The target is a PqqD family protein from Staphylococcus, possibly a single domain of it.

Target sequence: MTLKKNLFVKYRTLNESGFLIKNNQAYQIDEVGILIWENIDGINNEEDIINIVSAKFNKEKKDIESDVKEFIKELYKNKLIE

Starting antibody Fv, with heavy (H:) and light (L:) chains each numbered sequentially: VH: EVQLVESGGGLVKPGGSLKLSCTASGFDVELRIMSWVRQTPEKRLEWVAFISGKRGIAYYPDTVKGRFTISRDNAENTLYLQMSSLKSEDTAIYYCARNGFQLPKYWGLGTTLTVSS VL: DIQMTQSPSSLSASLGGRVTITCKASQDIYDKLAWYQHKPGKGPRLLIHYADTLRPGIPSRFSGSGSGRDYSFSISNLEPEDVATYYCLQYSISQSFGAGTKLELK

Co-folded model of the target and the binder:
Amino acid sequence: MTLKKNLFVKYRTLNESGFLIKNNQAYQIDEVGILIWENIDGINNEEDIINIVSAKFNKEKKDIESDVKEFIKELYKNKLIE
Amino acid sequence: EVQLVESGGGLVKPGGSLKLSCTASGFDVELRIMSWVRQTPEKRLEWVAFISGKRGIAYYPDTVKGRFTISRDNAENTLYLQMSSLKSEDTAIYYCARNGFQLPKYWGLGTTLTVSS
Amino acid sequence: DIQMTQSPSSLSASLGGRVTITCKASQDIYDKLAWYQHKPGKGPRLLIHYADTLRPGIPSRFSGSGSGRDYSFSISNLEPEDVATYYCLQYSISQSFGAGTKLELK
């Protein structure tokens, strides 16, 4: 199951903070969230994203896996990804 | 495992200062949205400081703006709350928190500040 | 600013019973409503986000519902460990907590 961005969501920075913008709503994300968003490309699945986060921040998968899964679930709930 | 441990609470006279610390493990504080939330003696929860982004941009409600400063030391993986010009209404249990998506998900056990003559 | 009106301020209920707590927002918050449990000596615990979505590991006897400005939280089959203060939090514009509801057993 590959992850795909909603085409109508834009990524913006404001005061060097990252935001996802959908309609009139802004969703602030941190550096980990930015990395996850950048790697949702229609090719990567959830496990690929976990591996990318683990490697980028030099953290064991068991230490970040739950956090990444919950973040992706929130993206679905907010209709930021398909 | 994500853990947050607050310290530095105590008894302070009105007009005094105190610095709270929150040592984090299981994640890097510089990469995450972090906050301080307090519980008043009336059992109300109130947001008091918020820090986010690569450069650590800080936000405060008007009730503490100019008196409280949130900061972090990335080498020590520690979040701080510097409080000055303390008032009796600042008496509370202070919690360190880290956001998941948009809301506080991980919390410490709290540290107590009492402001009293 | 969005004001949250949480009711009741306190509840007393029997083991095995059911309680319901409500939060009303001063404006539409688009289901961006969370419920926290807080016990003395511990940090608040996130139970429900997005009005009705249980976090992993939270028992199904906790539930949330609502939309627009009006939201509810229920605990069924009350157990002794459910004695706590419960808070709603809106996170649509900034963040604001409800005043809390203290739950006690009869």

All structures and binding effects here are computed predictions, not measurements.

## L:Leu54

Problem: L:Leu54, in CDR-L2, only grazes the target's Lys73. If the edit L:leucine 54 to asparagine were adopted, would it be worth keeping?

Solution: Not especially; predicted binding barely changes, and the starting design remains the current lead. Asparagine makes no steady target contact, so this position probably contributes little.

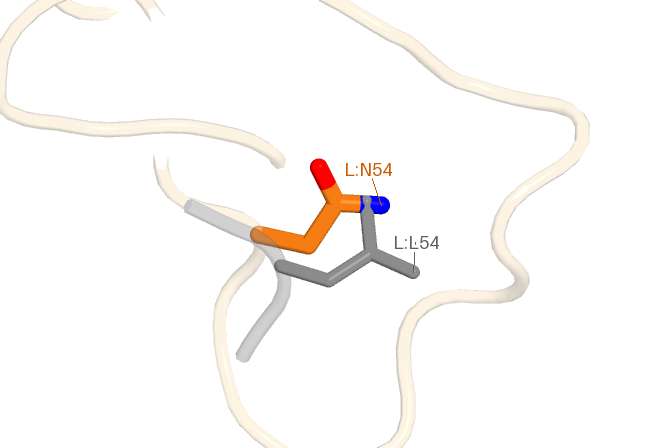
L:leucine 54 to asparagine, with the old side chain gray and the new one orange; target residues, blue in these close-ups, are too distant to appear here. Throughout, dashed lines are the polar contacts of just the one model drawn; the discussion ignores those that don't recur across predictions.

## H:Arg32

Problem: H:Arg32, in CDR-H1, forms salt bridges with the target's Asp30 and Asp67 and rests against its Val32. Would you expect H:arginine 32 to tyrosine to loosen the binder's hold?

Solution: No, the predicted hold tightens, and this mutant becomes the current lead. Tyrosine gives up the salt bridges but still packs against Val32 and hydrogen-bonds to Asp67. A rigid ring with a polar tip may suit this partly greasy, partly acidic spot better than a flexible charge.

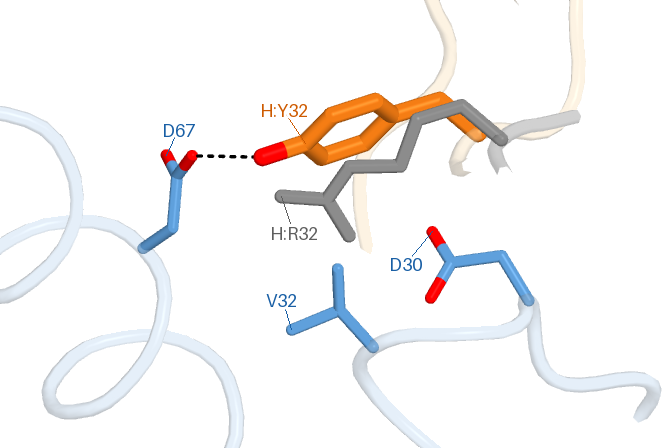
H:arginine 32 to tyrosine, beside the target's Asp30, Val32 and Asp67.

## H:Leu31 and H:Tyr32

Problem: In CDR-H1, H:Leu31 shares a backbone hydrogen bond with the target's Glu31 and packs against that residue and Phe57. H:Tyr32 contacts the target's Val32 and Asp67. Do H:leucine 31 to glutamate and H:tyrosine 32 to leucine together weaken the interaction?

Solution: Yes, the predicted interaction weakens greatly, and both edits are dropped. The mutant has no reliable modeled placement, so its contacts are unknown. Glutamate might be repelled by the acidic surface, and leucine lacks tyrosine's hydroxyl, but neither can be blamed alone.

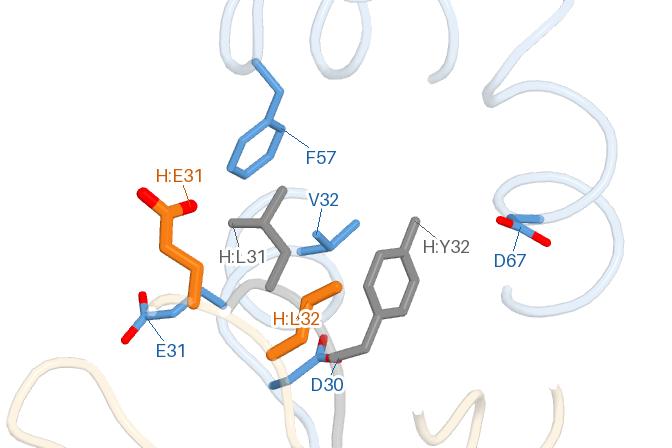
H:leucine 31 to glutamate and H:tyrosine 32 to leucine, with the target's Asp30, Glu31, Val32, Phe57 and Asp67.

## H:Leu103 and L:Lys32

Problem: H:Leu103, in CDR-H3, has no steady target contact, while L:Lys32, in CDR-L1, packs and hydrogen-bonds with the target's Tyr27. With H:leucine 103 to arginine and L:lysine 32 to glutamine, is the mutant a stronger or weaker binder than the current lead?

Solution: A stronger one, by prediction, and it becomes the current lead. Arginine forms salt bridges with the target's helical Glu70 and Glu74. Glutamine, which can both donate and accept hydrogen bonds, reaches the target's Gln25, Tyr27 and Asn78. H:Gln102 also gains a hydrogen bond to the target's Gln28 backbone. Either edit, or both, could explain the gain.

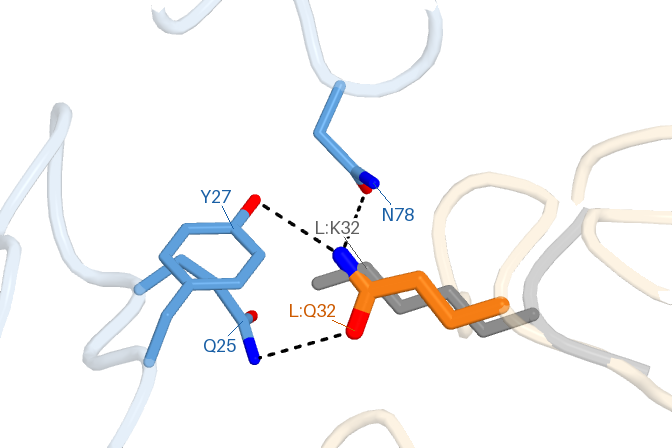
L:lysine 32 to glutamine, among the target's Gln25, Tyr27 and Asn78.

## L:Tyr30

Problem: L:Tyr30, in CDR-L1, just brushes the target's Gln25. Does L:tyrosine 30 to asparagine represent an improvement in binding?

Solution: No; predicted binding is neither better nor worse, so tyrosine stays. Asparagine finds no lasting partner, and H:Lys105 stops packing against the target's Glu70. The ring seems too peripheral to matter much.

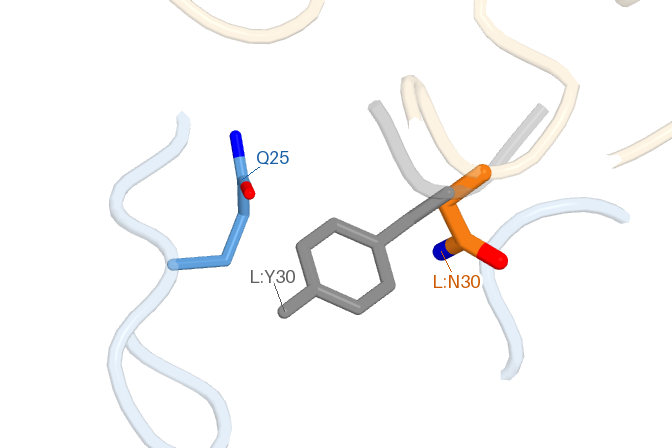
L:tyrosine 30 to asparagine, near the target's Gln25.

## H:Arg103

Problem: H:Arg103 pairs with the target's Glu70 and Glu74. Would H:arginine 103 to proline bind more weakly than the current lead, or more strongly?

Solution: Much more weakly, as modeled, and arginine stays. Proline makes no steady contact. A few contacts form elsewhere, but three hydrogen bonds disappear, including the one from neighboring H:Gln102 to the target's Gln28. Besides removing the charge, proline's constrained backbone may distort CDR-H3.

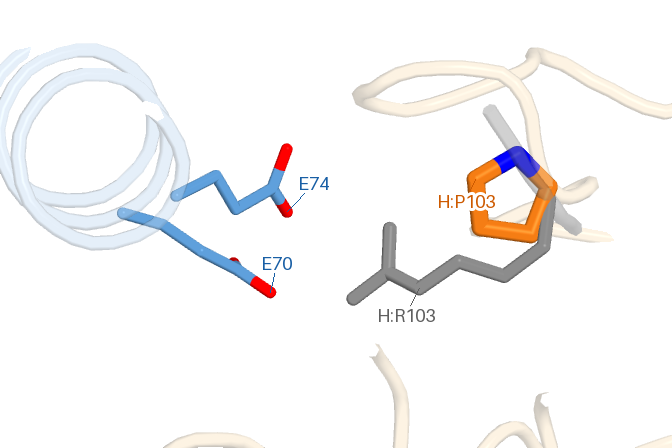
H:arginine 103 to proline, opposite the target's Glu70 and Glu74.

## H:Phe50

Problem: H:Phe50, in CDR-H2, lightly touches the target's Gln28. Would H:phenylalanine 50 to leucine be worth adopting for binding purposes?

Solution: Not especially; predicted binding is about the same, and phenylalanine stays. Leucine touches Gln28 just as lightly, while H:Ile33 gains packing against the target's Ile29. Such a glancing contact apparently needs no aromatic ring.

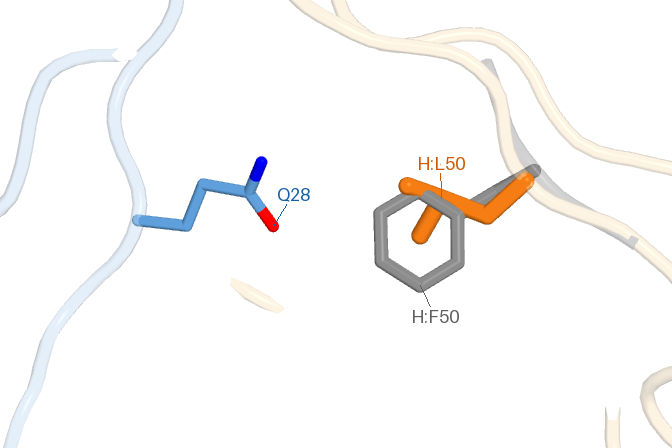
H:phenylalanine 50 to leucine, next to the target's Gln28.

## H:Arg103 again

Problem: Would you expect H:arginine 103 to tyrosine, replacing the partner of the target's Glu70 and Glu74, to loosen the hold?

Solution: Yes, the predicted hold loosens, and the edit is dropped. Tyrosine hydrogen-bonds to Glu74 alone, and H:Tyr59 gains a bond to the target's Ser17. A neutral hydroxyl is probably a poor substitute for a positive charge spanning two glutamates.

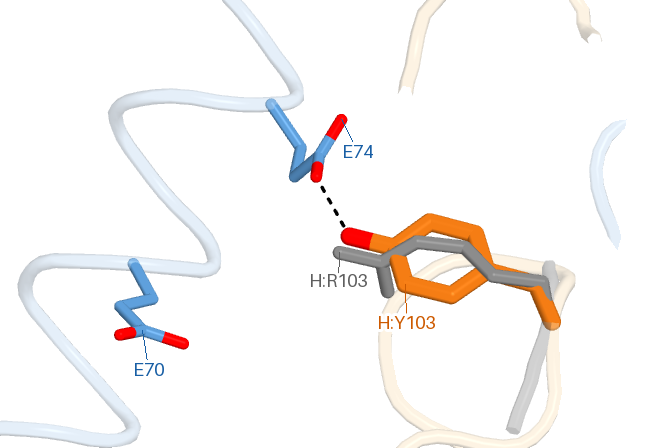
H:arginine 103 to tyrosine, facing the target's Glu70 and Glu74.

## H:Phe50 and H:Arg98

Problem: H:Phe50 skims the target's Gln28, and H:Arg98, in CDR-H3, forms a salt bridge with its Asp67. Do H:phenylalanine 50 to tyrosine and H:arginine 98 to glycine weaken the interaction?

Solution: Yes, the predicted interaction weakens sharply, and neither edit is kept. Tyrosine packs and hydrogen-bonds with Gln28, and H:Tyr106 bonds to Asp67, but glycine has no steady contact. The lost salt bridge and a floppier loop are plausible causes, though the edits are not separated.

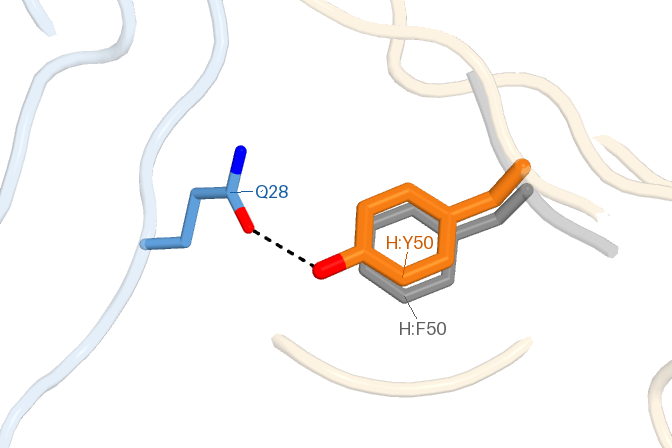
H:phenylalanine 50 to tyrosine, beside the target's Gln28.

## H:Phe101

Problem: H:Phe101, in CDR-H3, nestles against the target's Tyr27, Phe71 and Glu74. Which better describes the H:phenylalanine 101 to tyrosine mutant: stronger than the current lead, or weaker?

Solution: Far weaker, by prediction, so phenylalanine stays. Tyrosine keeps that packing and hydrogen-bonds to the target's Asn78, and L:Asp52 gains a salt bridge with its Lys77. However, L:Gln32 loses its bond to Asn78, and H:Gln102 its bond to Gln28. The hydroxyl may be costly to bury in this largely hydrophobic pocket and may disturb its neighbors.

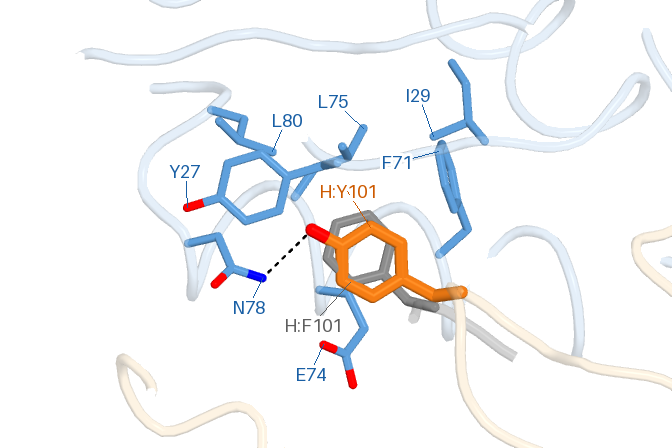
H:phenylalanine 101 to tyrosine, amid the target's Tyr27, Ile29, Phe71, Glu74, Leu75, Asn78 and Leu80.

## H:Ser52

Problem: H:Ser52, in CDR-H2, hydrogen-bonds to the target's Gln28. Is H:serine 52 to valine an improvement?

Solution: No; predicted binding is roughly level, and serine stays. Valine loses the bond and only brushes the target's Ser17, Gln28, Ile29 and Asp30. Either the bond is worth little or these light contacts compensate.

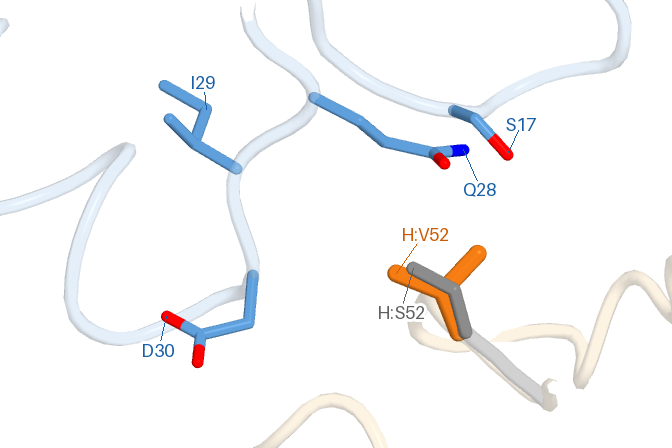
H:serine 52 to valine, near the target's Ser17, Gln28, Ile29 and Asp30.

## H:Tyr59 and H:Arg98

Problem: H:Tyr59, in CDR-H2, grazes the target's Ser17, Phe19 and Gln28, while H:Arg98 pairs with its Asp67. Would H:tyrosine 59 to arginine with H:arginine 98 to tyrosine bind more weakly or more strongly?

Solution: Far more weakly, the prediction suggests, and both edits are dropped. The modeled docking is too uncertain to assign contacts. Both mutants lacking H:Arg98 fare badly, hinting that its salt bridge matters, but each carries a second edit.

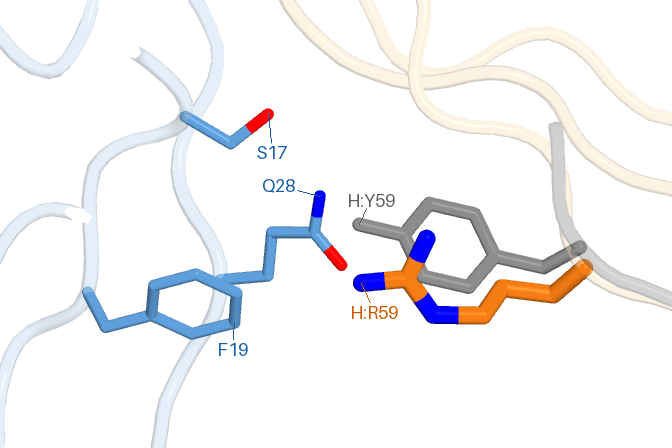
H:tyrosine 59 to arginine, overlaid on the earlier design's pose, with the target's Ser17, Phe19 and Gln28.

## H:Leu31

Problem: H:Leu31 packs against the target's Phe57 and bonds backbone to backbone with its Glu31. Would H:leucine 31 to glycine be worth keeping?

Solution: No, predicted binding declines steeply, and leucine stays. Glycine makes backbone bonds with the target's Glu31 and Val32, and some contacts appear elsewhere, but the Phe57 packing vanishes. H:Tyr32 and H:Ser52 also lose their hydrogen bonds. Leucine's hydrophobic bulk probably anchors the loop in a way backbone bonds cannot replace.

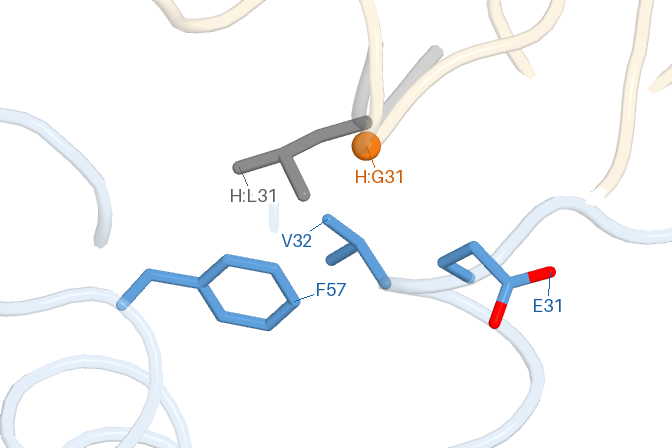
H:leucine 31 to glycine, with the target's Glu31, Val32 and Phe57.

## H:Arg103 revisited

Problem: H:arginine 103 to leucine restores the starting residue opposite the target's Glu70 and Glu74, arginine's salt-bridge partners, while retaining L:Gln32. Would you expect the hold to loosen?

Solution: Yes, it is predicted to loosen, so arginine stays. Leucine makes no steady contact. H:Tyr59 gains a bond to the target's Ser17, but H:Lys105 loses its salt bridge to Asp67 and L:Gln32 its bond to Tyr27. This reversal isolates arginine as a contributor, most likely through its charge.

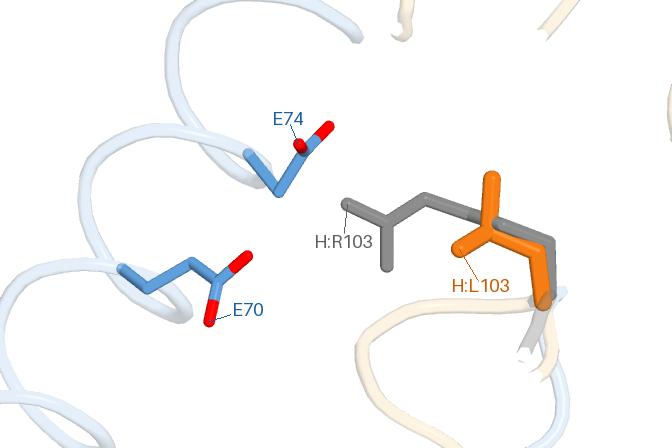
H:arginine 103 to leucine, across from the target's Glu70 and Glu74.

## H:Tyr32 and H:Lys105

Problem: H:Tyr32 packs against the target's Val32 and Asp67, hydrogen-bonding to the latter. H:Lys105, in CDR-H3, forms salt bridges with Asp67 and Glu70. Do H:tyrosine 32 to threonine and H:lysine 105 to histidine weaken the interaction?

Solution: Yes, severely in the prediction, and neither is kept. Threonine merely grazes the target's Asp30, and histidine its Glu70, although a few contacts form elsewhere. Both are shorter and histidine is mostly uncharged, so both plausibly contribute, in unknown shares.

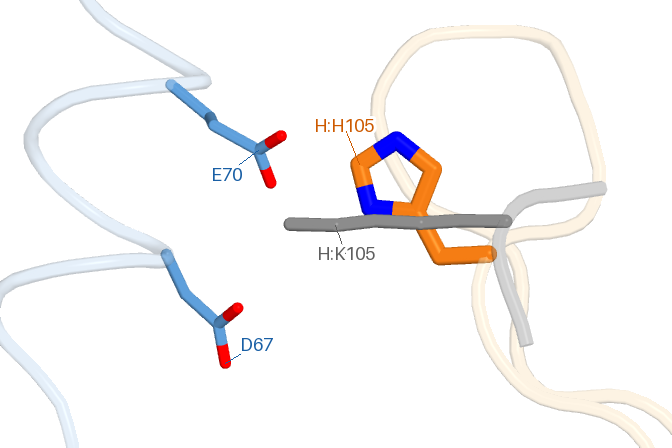
H:lysine 105 to histidine, near the target's Asp67 and Glu70.

## What the target wants

The best design carries H:arginine 32 to tyrosine, H:leucine 103 to arginine and L:lysine 32 to glutamine. It is predicted to bind far better than the start, with a confidently modeled interface.

Final sequence: VH: EVQLVESGGGLVKPGGSLKLSCTASGFDVELYIMSWVRQTPEKRLEWVAFISGKRGIAYYPDTVKGRFTISRDNAENTLYLQMSSLKSEDTAIYYCARNGFQRPKYWGLGTTLTVSS VL: DIQMTQSPSSLSASLGGRVTITCKASQDIYDQLAWYQHKPGKGPRLLIHYADTLRPGIPSRFSGSGSGRDYSFSISNLEPEDVATYYCLQYSISQSFGAGTKLELK

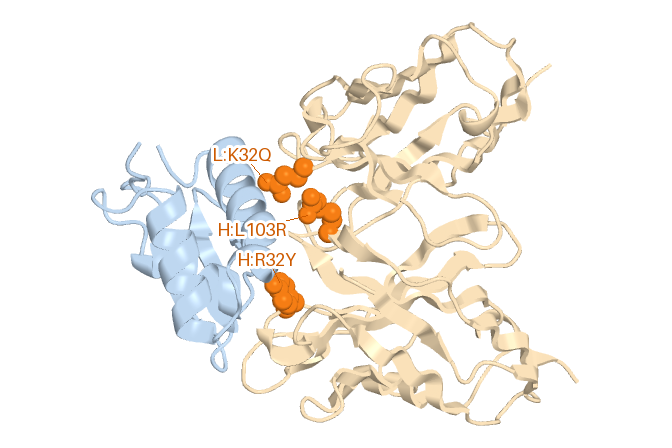
The whole final complex, with the target pale blue, the binder pale orange and side chains that differ from the start as orange spheres.

The predictions favor long, positive side chains facing the target's acidic helix at Asp67, Glu70 and Glu74. The evidence is clearest for H:Arg103, since H:Arg98 and H:Lys105 change only in double mutants.

They also favor hydrophobic anchors: H:Phe101 against the target's Tyr27 and Phe71, and H:Leu31 against its Phe57. H:Tyr32 combines packing on Val32 with a hydrogen bond to Asp67, and outperforms arginine despite the nearby acids. L:Gln32 fits the target's polar Gln25, Tyr27 and Asn78, though its separate benefit is untested.

The edits L:leucine 54 to asparagine, L:tyrosine 30 to asparagine, H:phenylalanine 50 to leucine and H:serine 52 to valine make little predicted difference. The predictions argue against a hydroxyl on the ring at H:101, glycine at H:31, and uncharged residues at H:103, especially proline.